The target was ferredoxin, a small iron–sulfur protein that carries electrons.

Target sequence: MQKVIHERDKCIGCGACAAVCPDFFEMGDDGKSVLKGGKKVGKDFELTVKDAGCCKDAENACPVQIIHVK

The binder was an antibody Fv with a heavy chain (HC) and a light chain (LC).

Starting sequences: VH: QVQLVQSGAEVKKPGASVKVSCKASGYTFTSYFLHWVRQAPGQGLEWMGTIYVKSGVTNYAQKFQGRVSMTRDTSTSTVYMELSSLRYEDTAVYYCARDELKKKGGKLRPNYNALAYWGQGTLVTVSS VL: QSVLTQPASVSGSPGQSITISCTGTSSDVHDLEGVSWYQQHPGKAPKLMIYEVSKRPSGVSSRFSGSKSGNTASLTISGLQAEDEADYYCFSFLGGGNQVFGGGTKLTVL

Predicted complex (target, then binder):
Amino acid sequence: MQKVIHERDKCIGCGACAAVCPDFFEMGDDGKSVLKGGKKVGKDFELTVKDAGCCKDAENACPVQIIHVK
Amino acid sequence: QVQLVQSGAEVKKPGASVKVSCKASGYTFTSYFLHWVRQAPGQGLEWMGTIYVKSGVTNYAQKFQGRVSMTRDTSTSTVYMELSSLRYEDTAVYYCARDELKKKGGKLRPNYNALAYWGQGTLVTVSS
Amino acid sequence: QSVLTQPASVSGSPGQSITISCTGTSSDVHDLEGVSWYQQHPGKAPKLMIYEVSKRPSGVSSRFSGSKSGNTASLTISGLQAEDEADYYCFSFLGGGNQVFGGGTKLTVL
Repeated sequence: MQKVIHERDKCIGCGACAAVCPDFFEMGDDGKSVLKGGKKVGKDFELTVKDAGCCKDAENACPVQIIHVK
Repeated sequence: QVQLVQSGAEVKKPGASVKVSCKASGYTFTSYFLHWVRQAPGQGLEWMGTIYVKSGVTNYAQKFQGRVSMTRDTSTSTVYMELSSLRYEDTAVYYCARDELKKKGGKLRPNYNALAYWGQGTLVTVSS
Repeated sequence: QSVLTQPASVSGSPGQSITISCTGTSSDVHDLEGVSWYQQHPGKAPKLMIYEVSKRPSGVSSRFSGSKSGNTASLTISGLQAEDEADYYCFSFLGGGNQVFGGGTKLTVL
């Protein structure tokens, strides 16, 4: 199982993660990205999946490095 | 060597559409962003939007939302920008530009905001 | 629509240093994260001079440097030369998947 962590409160809304990894990320109405199916854990959103797929690409594309794949 | 070659100049009437192409060469991966930027005569640069070539996902500037469409054909390494409902103020040179790759975690990744490679520009003139 | 404000023009003499500012004027401009700078000579496509605030692409002279402080990014050109006469644009994230250029600065070399 892999965990995807999205520090959404720090997102600047660049749109890169949603473009690189549309299976897991989309742009929200407030102009920040949303981790699809993510559950709020403190300030962050987390998703546990068997295969994080393109989330590693989203992690690498984020200009403020607020996406983590563990 | 990365090269971006754009389609030739166009003259259009108000209300028409224009489709400008941008063919990439010297690069075989589809893991890059391609941006469209225009410049009206005597004016500054204006960002129109971007497409991530691998996914086809687009982000458009608010000003162009509803009038612009960016698409790609990965088999020909070509990206297209179509602007509809043309007005006189859409007269401009239209550039495609590709992001710079950055090294992260030992691998090359897109650098979304760093427009390192530019096409030669395509003049679109809107006149009656 | 420029939420990034640049001076319309700056000038300097050969050998001097000059600085071009780029100031965010909207709450949507997040500390100018990832700001890049472009040089454009008349009739030519823009050329990337600085990315990620202060990094130079290969082939760009070390006379060009970038920095930021608060909501202002700066491009500094040292040892000014005649060929530096051009228009200069900053470029930054705006939120909602959008990006924006500053209004541009015309640099004149005496």

The site comprised a loop around target Ile12, Gly13 and Cys14, a helix bearing Ala16, Ala19 and Val20, the nearby Pro22 and Gly31, and a stretch from Asn60 to Val64. It offered mostly small nonpolar side chains and exposed backbone.

Numbering ran sequentially along each chain, without an antibody numbering scheme. Binder residues are prefixed HC or LC, and all others belong to the target. All structures and binding changes came from computational prediction, and none was measured. The starting design served as the first lead.

## Variant 1

With HC Y52M, HC V57L and LC G97Q, predicted binding went down sharply. In the lead, HC Tyr52 lay against Ala19 and Val20, HC Val57 met Ala19 and Pro22, and LC Gly97 made a backbone hydrogen bond with Gly13. The variant could not be placed reliably, leaving its contacts unknown and the responsible edit unidentified.

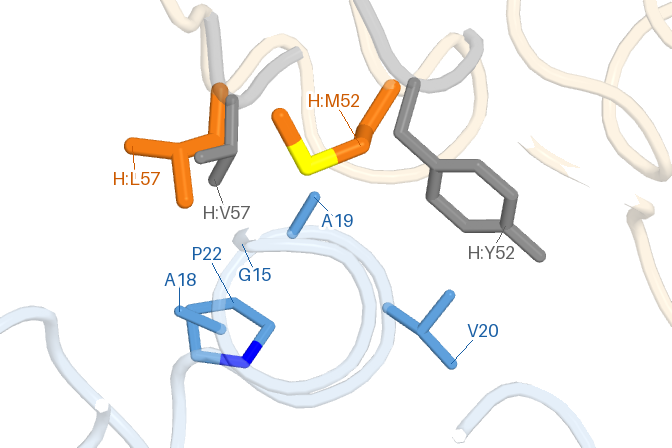
HC V57L and HC Y52M laid onto the lead's pose near Ala19, Val20 and Pro22, with old side chains in gray, new ones in orange and target residues in blue. These views use one predicted model apiece and draw its polar contacts as dashes; the discussion ignores those that don't recur across predictions.

## Variant 2

Relative to the current lead, HC V57E and HC N59L made the predicted interaction weaker. HC Glu57 kept the valine's contacts with Ala19 and Pro22. HC Leu59 rested against Gly15, whereas the asparagine had only grazed Gly15 and Ala19. A carboxylate on a nonpolar patch may have cost more than the leucine returned, although the edits were not separated.

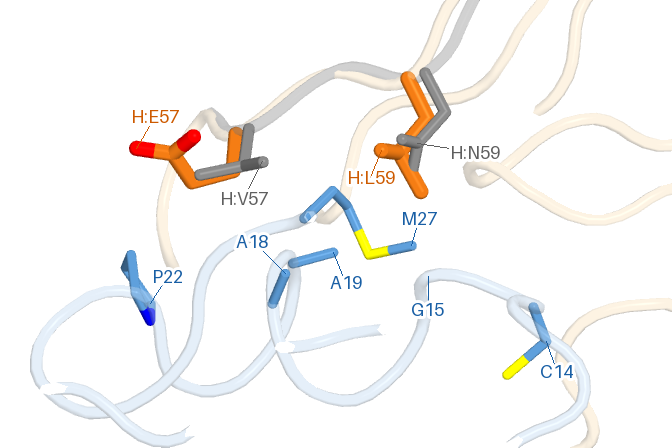
HC V57E and HC N59L near Gly15, Ala19 and Pro22.

## Variant 3

The binder bearing HC R109L and LC G95V was predicted to engage the target far less tightly than the current lead. HC Arg109 had leaned on Asn60, and LC Gly95 had brushed Ile12, Gly13 and Gly31. No dependable structure emerged. Leucine may have suited the polar Asn60 poorly, or valine may have restricted the glycine-rich CDR-L3 loop.

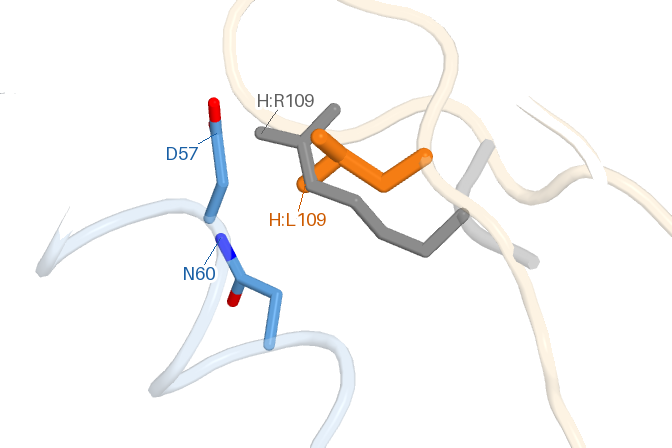
HC R109L near Asp57 and Asn60.

## Variant 4

For HC Y52W, HC S55K and LC H30F, computed binding was much lower. HC Ser55 had hydrogen-bonded to the Ala19 backbone and touched Pro22, with HC Tyr52 alongside, while LC His30 met Ile12. The variant's placement was uncertain. Tryptophan and lysine both added bulk, which may have crowded CDR-H2 against the helix.

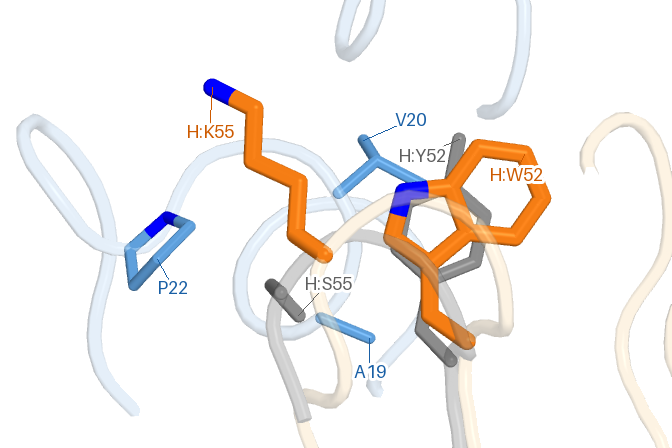
HC Y52W and HC S55K near Ala19, Val20 and Pro22.

## Variant 5

With HC F29S, HC Y112F and LC F93I, predicted binding fell steeply. HC Tyr112 had contacted Cys14 and Ala16 and hydrogen-bonded to the Cys14 backbone, while LC Phe93 lay against Ile12, Cys14 and Pro63. HC Phe29 had no consistent target contact but may have supported its own loop. With no trustworthy pose, the loss of a hydroxyl could not be distinguished from the loss of either ring.

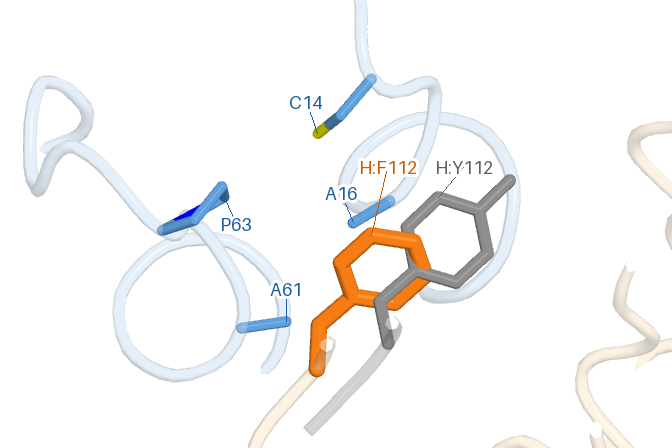
HC Y112F near Cys14, Ala16 and Pro63.

## Variant 6

Relative to the current lead, LC F93K and LC G95D made the modelled interaction much weaker. The complex was too uncertain to read contacts from. Both edits put charge near Ile12, and lysine replaced the ring that had covered Ile12, Cys14 and Pro63. Burying charge on this nonpolar surface was a plausible penalty.

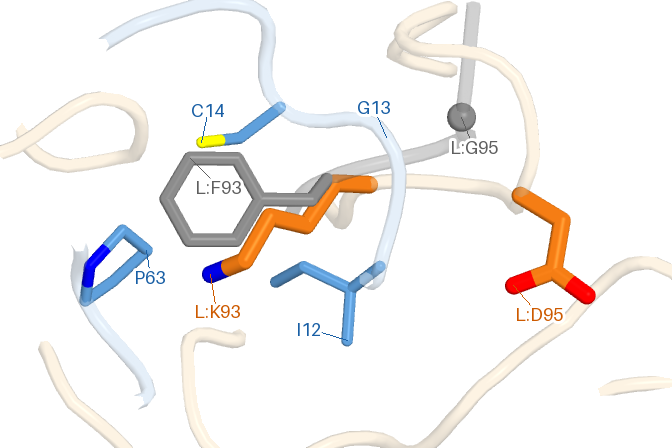
LC F93K and LC G95D near Ile12, Gly13, Cys14 and Pro63.

## Variant 7

The binder bearing HC Y52L, HC V57Y and LC G97T was expected to engage the target far less tightly than the current lead. Its binding mode was unresolved. Adding a ring at HC 57 evidently did not make up for the other changes, which removed the ring over Ala19 and Val20 and put a branched residue at the backbone bond to Gly13.

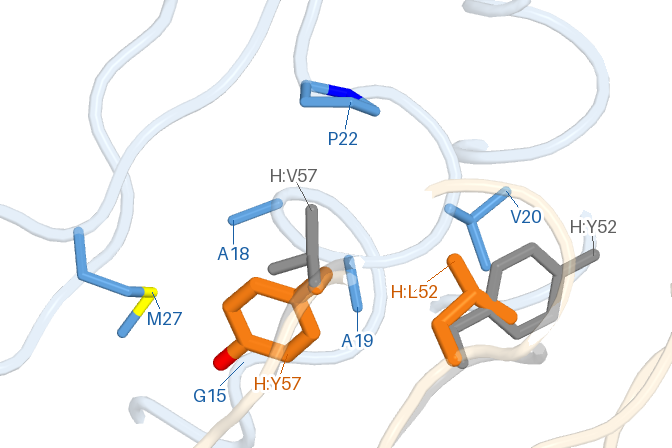
HC V57Y and HC Y52L laid onto the lead's pose near Ala19, Val20 and Pro22.

## Variant 8

For HC Y52N and HC Y112E, predicted binding was much lower. The tyrosines had covered Ala19 and Val20, and Cys14 and Ala16, respectively. No reliable arrangement was found, consistent with smaller, more polar side chains being poor substitutes for broad rings on this surface.

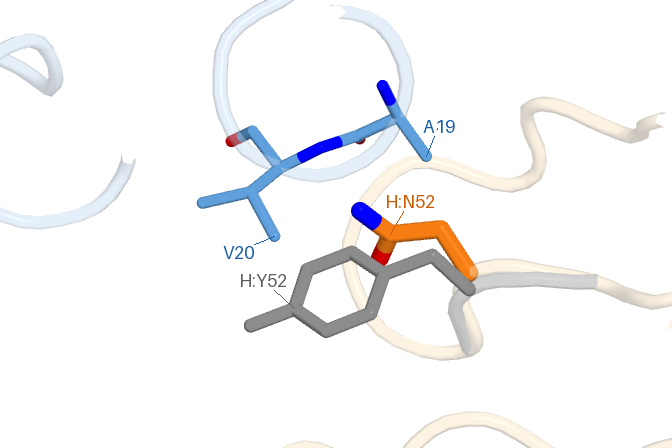
HC Y52N laid onto the lead's pose near Ala19 and Val20.

## Variant 9

With HC Y112N and LC G95S, computed binding dropped sharply. The variant lacked a well-defined pose. Asparagine can form hydrogen bonds but was probably too short to reproduce the tyrosine's contacts with Cys14 and Ala16. Serine may also have disturbed the loop beside Gly13.

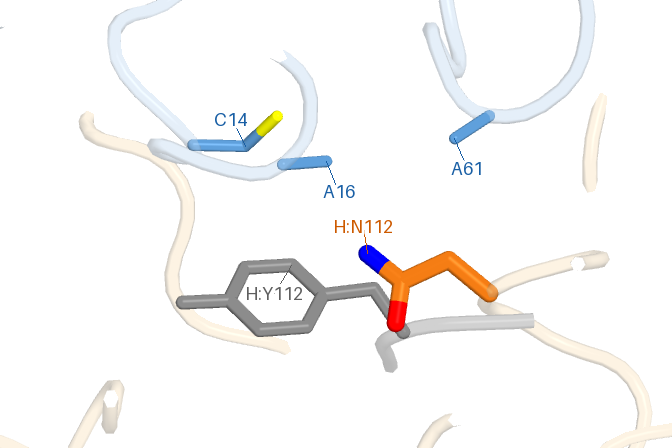
HC Y112N near Cys14, Ala16 and Ala61.

## Variant 10

Relative to the current lead, HC S55D, HC R109I and LC F93I made the predicted interaction far weaker. New contacts could not be assigned. Aspartate, unlike serine, normally cannot donate a hydrogen bond, which may have mattered at the Ala19 backbone. The isoleucines also replaced the arginine at Asn60 and the ring at Ile12, Cys14 and Pro63.

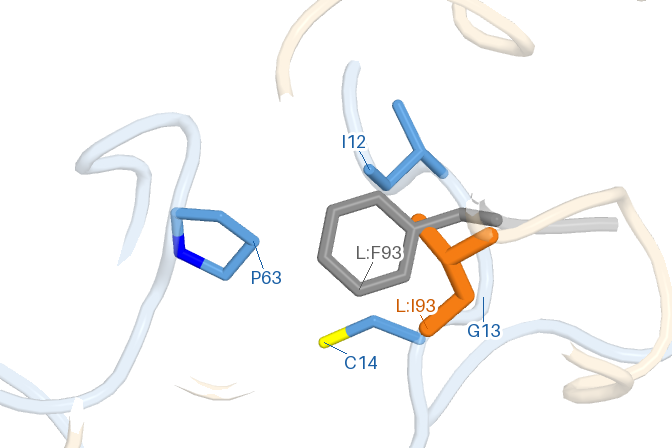
LC F93I laid onto the lead's pose near Ile12, Cys14 and Pro63.

## Variant 11

The binder bearing HC Y52I and LC G97Y was predicted to engage the target much less tightly than the current lead. Again the complex could not be modelled with confidence. Isoleucine kept nonpolar character over Ala19 and Val20 but not the flat shape, and tyrosine may have been too bulky where the main chain approached Gly13.

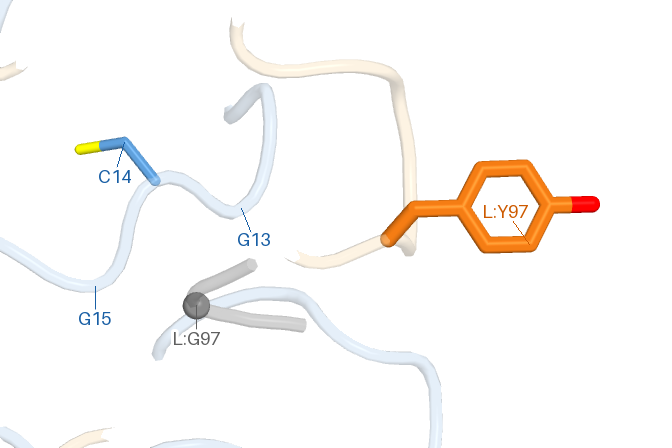
LC G97Y laid onto the lead's pose near Gly13, Cys14 and Gly15.

## Variant 12

For LC F93H, LC G95V and LC G97R, predicted binding was lower. The binder shifted on the target. LC His93 kept Ile12 and Pro63 but exchanged Cys14 for Val64, and LC Val95 only grazed Ile12. LC Arg97 lost the backbone bond to Gly13 and merely skimmed Gly13, Cys14, Gly15 and Met27.

Elsewhere, HC Arg109 reached Lys56, and backbone hydrogen bonds joined HC Pro110 to Asn60 and LC Gly96 to Ile12. These gains apparently did not offset the losses, which also included the HC Tyr112 bond to Cys14 and the contacts of HC Val57 with Pro22 and LC Glu33 with Val64.

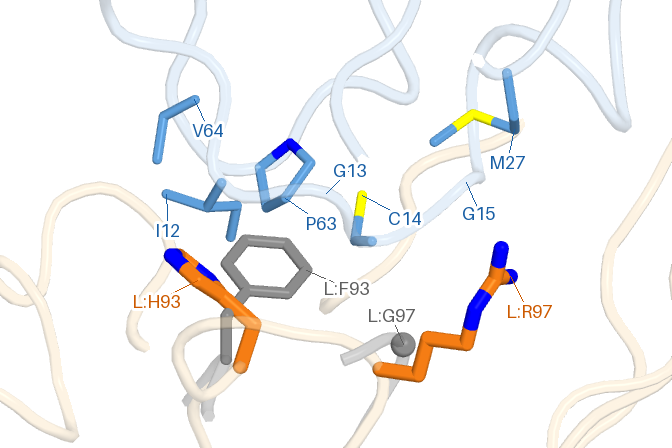
LC F93H and LC G97R near Ile12, Gly13, Met27, Pro63 and Val64, with the old binder laid onto the new pose.

## Variant 13

With HC S55M and LC F93M, modelled binding went down steeply. No credible pose was obtained. Methionine offered neither the hydroxyl that suited the Ala19 backbone nor the rigid face that covered Ile12, Cys14 and Pro63, suggesting that hydrophobicity alone was insufficient.

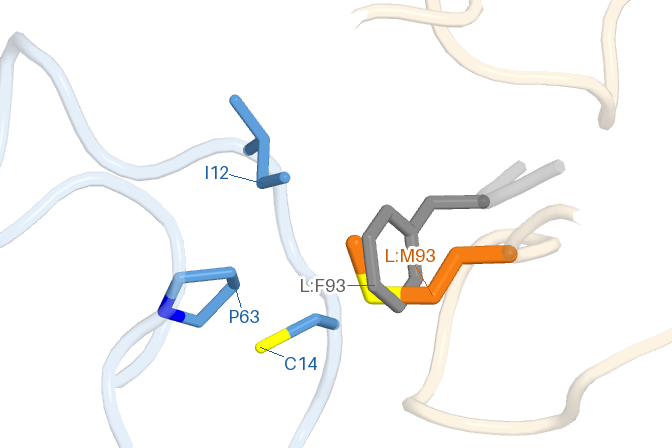
LC F93M near Ile12, Cys14 and Pro63.

## Variant 14

Relative to the current lead, HC R109Y and LC F93Y made the predicted interaction much stronger. Where arginine had only rested on Asn60, HC Tyr109 lay against Asp57 and Asn60 and hydrogen-bonded to the latter. A ring with a polar tip plausibly suited this polar edge of the site. LC Tyr93 preserved the contacts with Ile12, Cys14 and Pro63, while HC Tyr112 lost its bond to the Cys14 backbone. The new contacts pointed toward HC Tyr109, but neither edit was tested alone. Both were carried forward in the new lead.

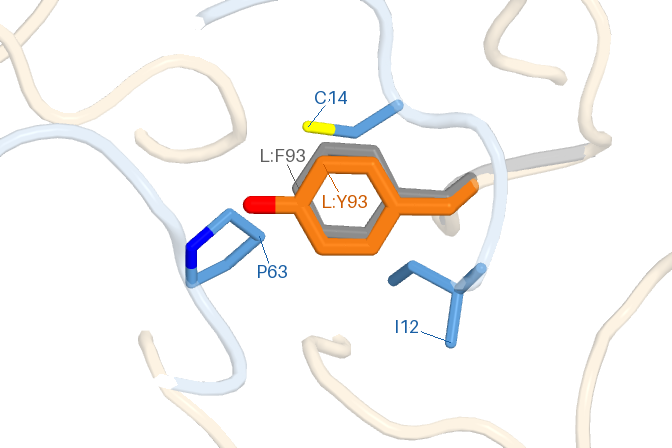
LC F93Y near Ile12, Cys14 and Pro63.

## Variant 15

The binder bearing HC F33L and HC Y109N was expected to engage the target far less tightly than the current lead. HC Phe33 had spanned Ala16, Ala19 and Val20, and HC Tyr109 had spanned Asp57 and Asn60. The variant's position was uncertain, and either smaller side chain may have covered too little of its helix.

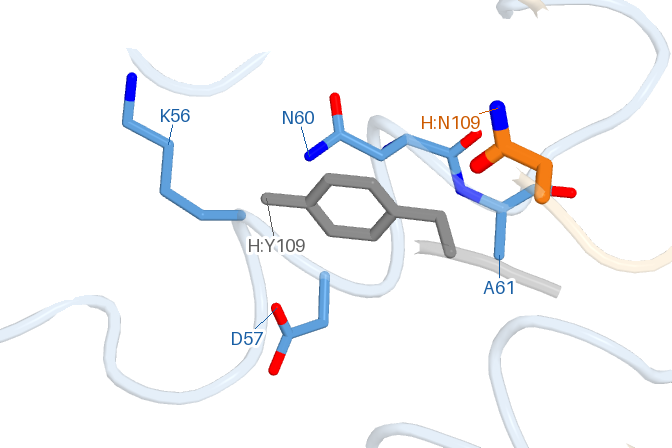
HC Y109N near Asp57 and Asn60.

## Variant 16

For HC P110L, LC G34F and LC G97A, computed binding was much lower. LC Phe34 reached Ile12, Pro63 and Val64, where glycine had made no lasting contact. LC Ala97 kept the Gly13 backbone bond and added Met27. HC Leu110, however, only brushed Val20, Asn60 and Ala61, much as proline had brushed Val20 and Ala61. HC Tyr109 lost its Asp57 contact and its bond to Asn60, and HC Lys104 lost its contact with Asn60. These losses clustered in CDR-H3, suggesting that the proline had held that loop in shape.

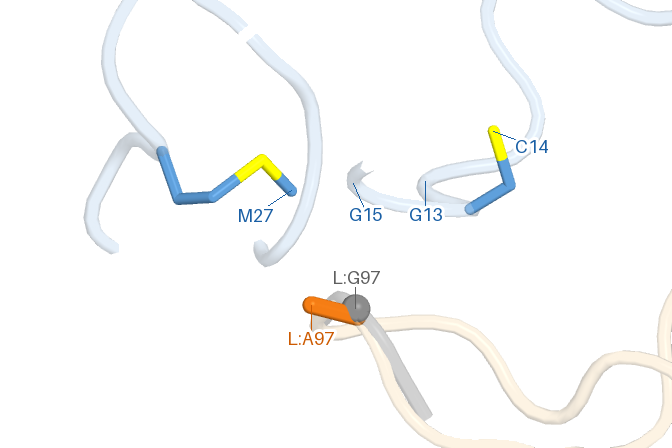
LC G97A near Gly13 and Met27.

## Variant 17

With HC Y109R and LC G95S, predicted binding fell sharply. No reliable complex resulted. Restoring arginine removed the ring that had met Asp57 and Asn60. However, the starting design had held a pose with arginine, and every variant altering LC Gly95 had fared worse, so the serine may have contributed.

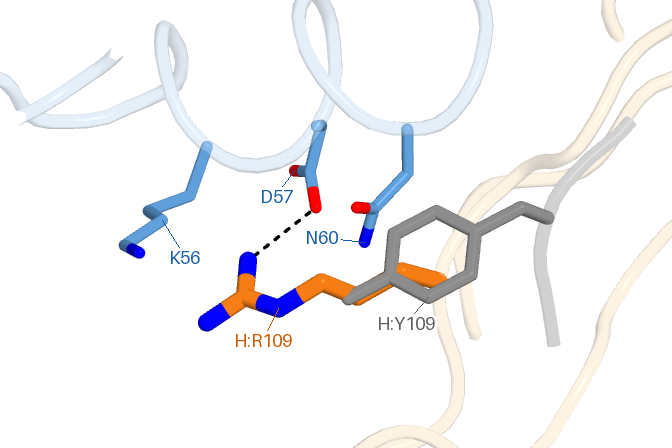
HC Y109R near Lys56, Asp57 and Asn60.

## Variant 18

Relative to the current lead, HC S55T, LC G34F and LC G97A made the predicted interaction stronger. HC Thr55 retained the serine's bond to the Ala19 backbone and its contact with Pro22. LC Phe34 newly covered Ile12, Pro63 and Val64, and LC Ala97 added Met27 while keeping the Gly13 bond. HC Tyr112 lost contact with Ala16, and LC Glu33 with Val64.

The same LC edits had made the same contacts in variant 16, but here HC Pro110 remained and HC Tyr109 kept its hold. This implicated HC P110L in the earlier loss, although HC S55T also differed between them. All three edits were carried forward.

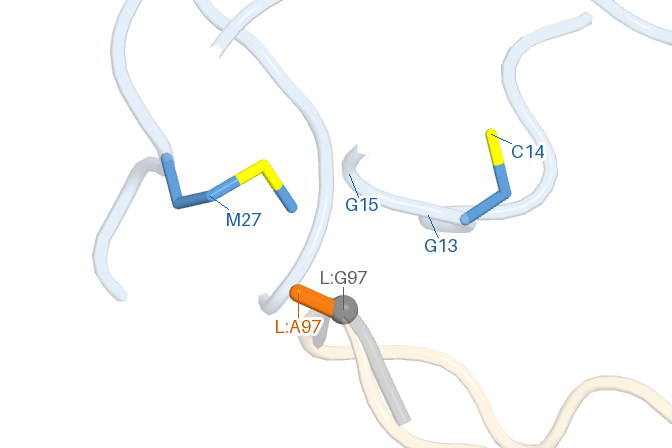
LC G97A near Gly13, Cys14, Gly15 and Met27.

## Final design

Variant 18 was the best design overall, combining HC S55T, HC R109Y, LC G34F, LC F93Y and LC G97A. Its interface was modelled with confidence, and its predicted binding was far stronger than that of the starting design.

Final sequences: VH: QVQLVQSGAEVKKPGASVKVSCKASGYTFTSYFLHWVRQAPGQGLEWMGTIYVKTGVTNYAQKFQGRVSMTRDTSTSTVYMELSSLRYEDTAVYYCARDELKKKGGKLYPNYNALAYWGQGTLVTVSS VL: QSVLTQPASVSGSPGQSITISCTGTSSDVHDLEFVSWYQQHPGKAPKLMIYEVSKRPSGVSSRFSGSKSGNTASLTISGLQAEDEADYYCFSYLGGANQVFGGGTKLTVL

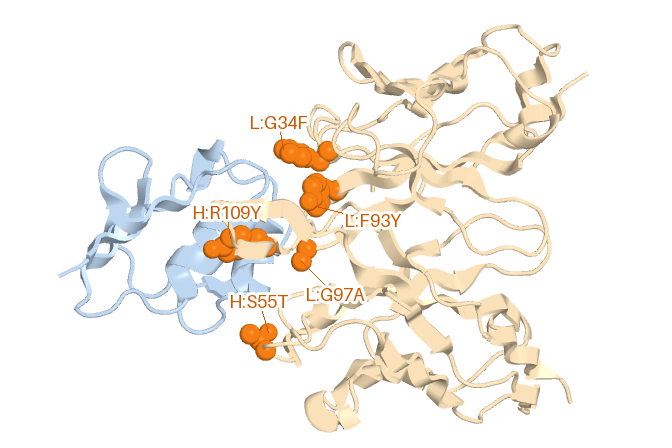
The whole final complex, with the target in pale blue, the binder in pale orange and side chains that differ from the start as orange spheres.

## What the predictions favored

Because edits always came in groups, preferences at single positions remained inferences. The predictions favored aromatic rings over the nonpolar surface: HC Phe33 and HC Tyr52 at Ala19 and Val20, HC Tyr112 at Cys14, and LC Phe34 and LC Tyr93 at Ile12 and Pro63. HC Val57 and LC His30 completed this cover. At the polar edge, the predictions favored HC Tyr109 against Asp57 and Asn60, with HC Lys104 bonding to the Asn60 backbone and HC Pro110 beside Ala61, probably shaping the loop.

Exposed target backbone was best met by small residues: threonine or serine at HC 55 for Ala19, glycine at LC 96 for Gly13 and Gly31, and alanine or glycine at LC 97 for Gly13, with LC Gly95 left intact. The predictions argued against replacing the interface rings with aliphatic or small polar side chains, changing HC Tyr52 even to tryptophan, placing charge on the nonpolar patches, removing HC Pro110, or adding large side chains where the backbones met.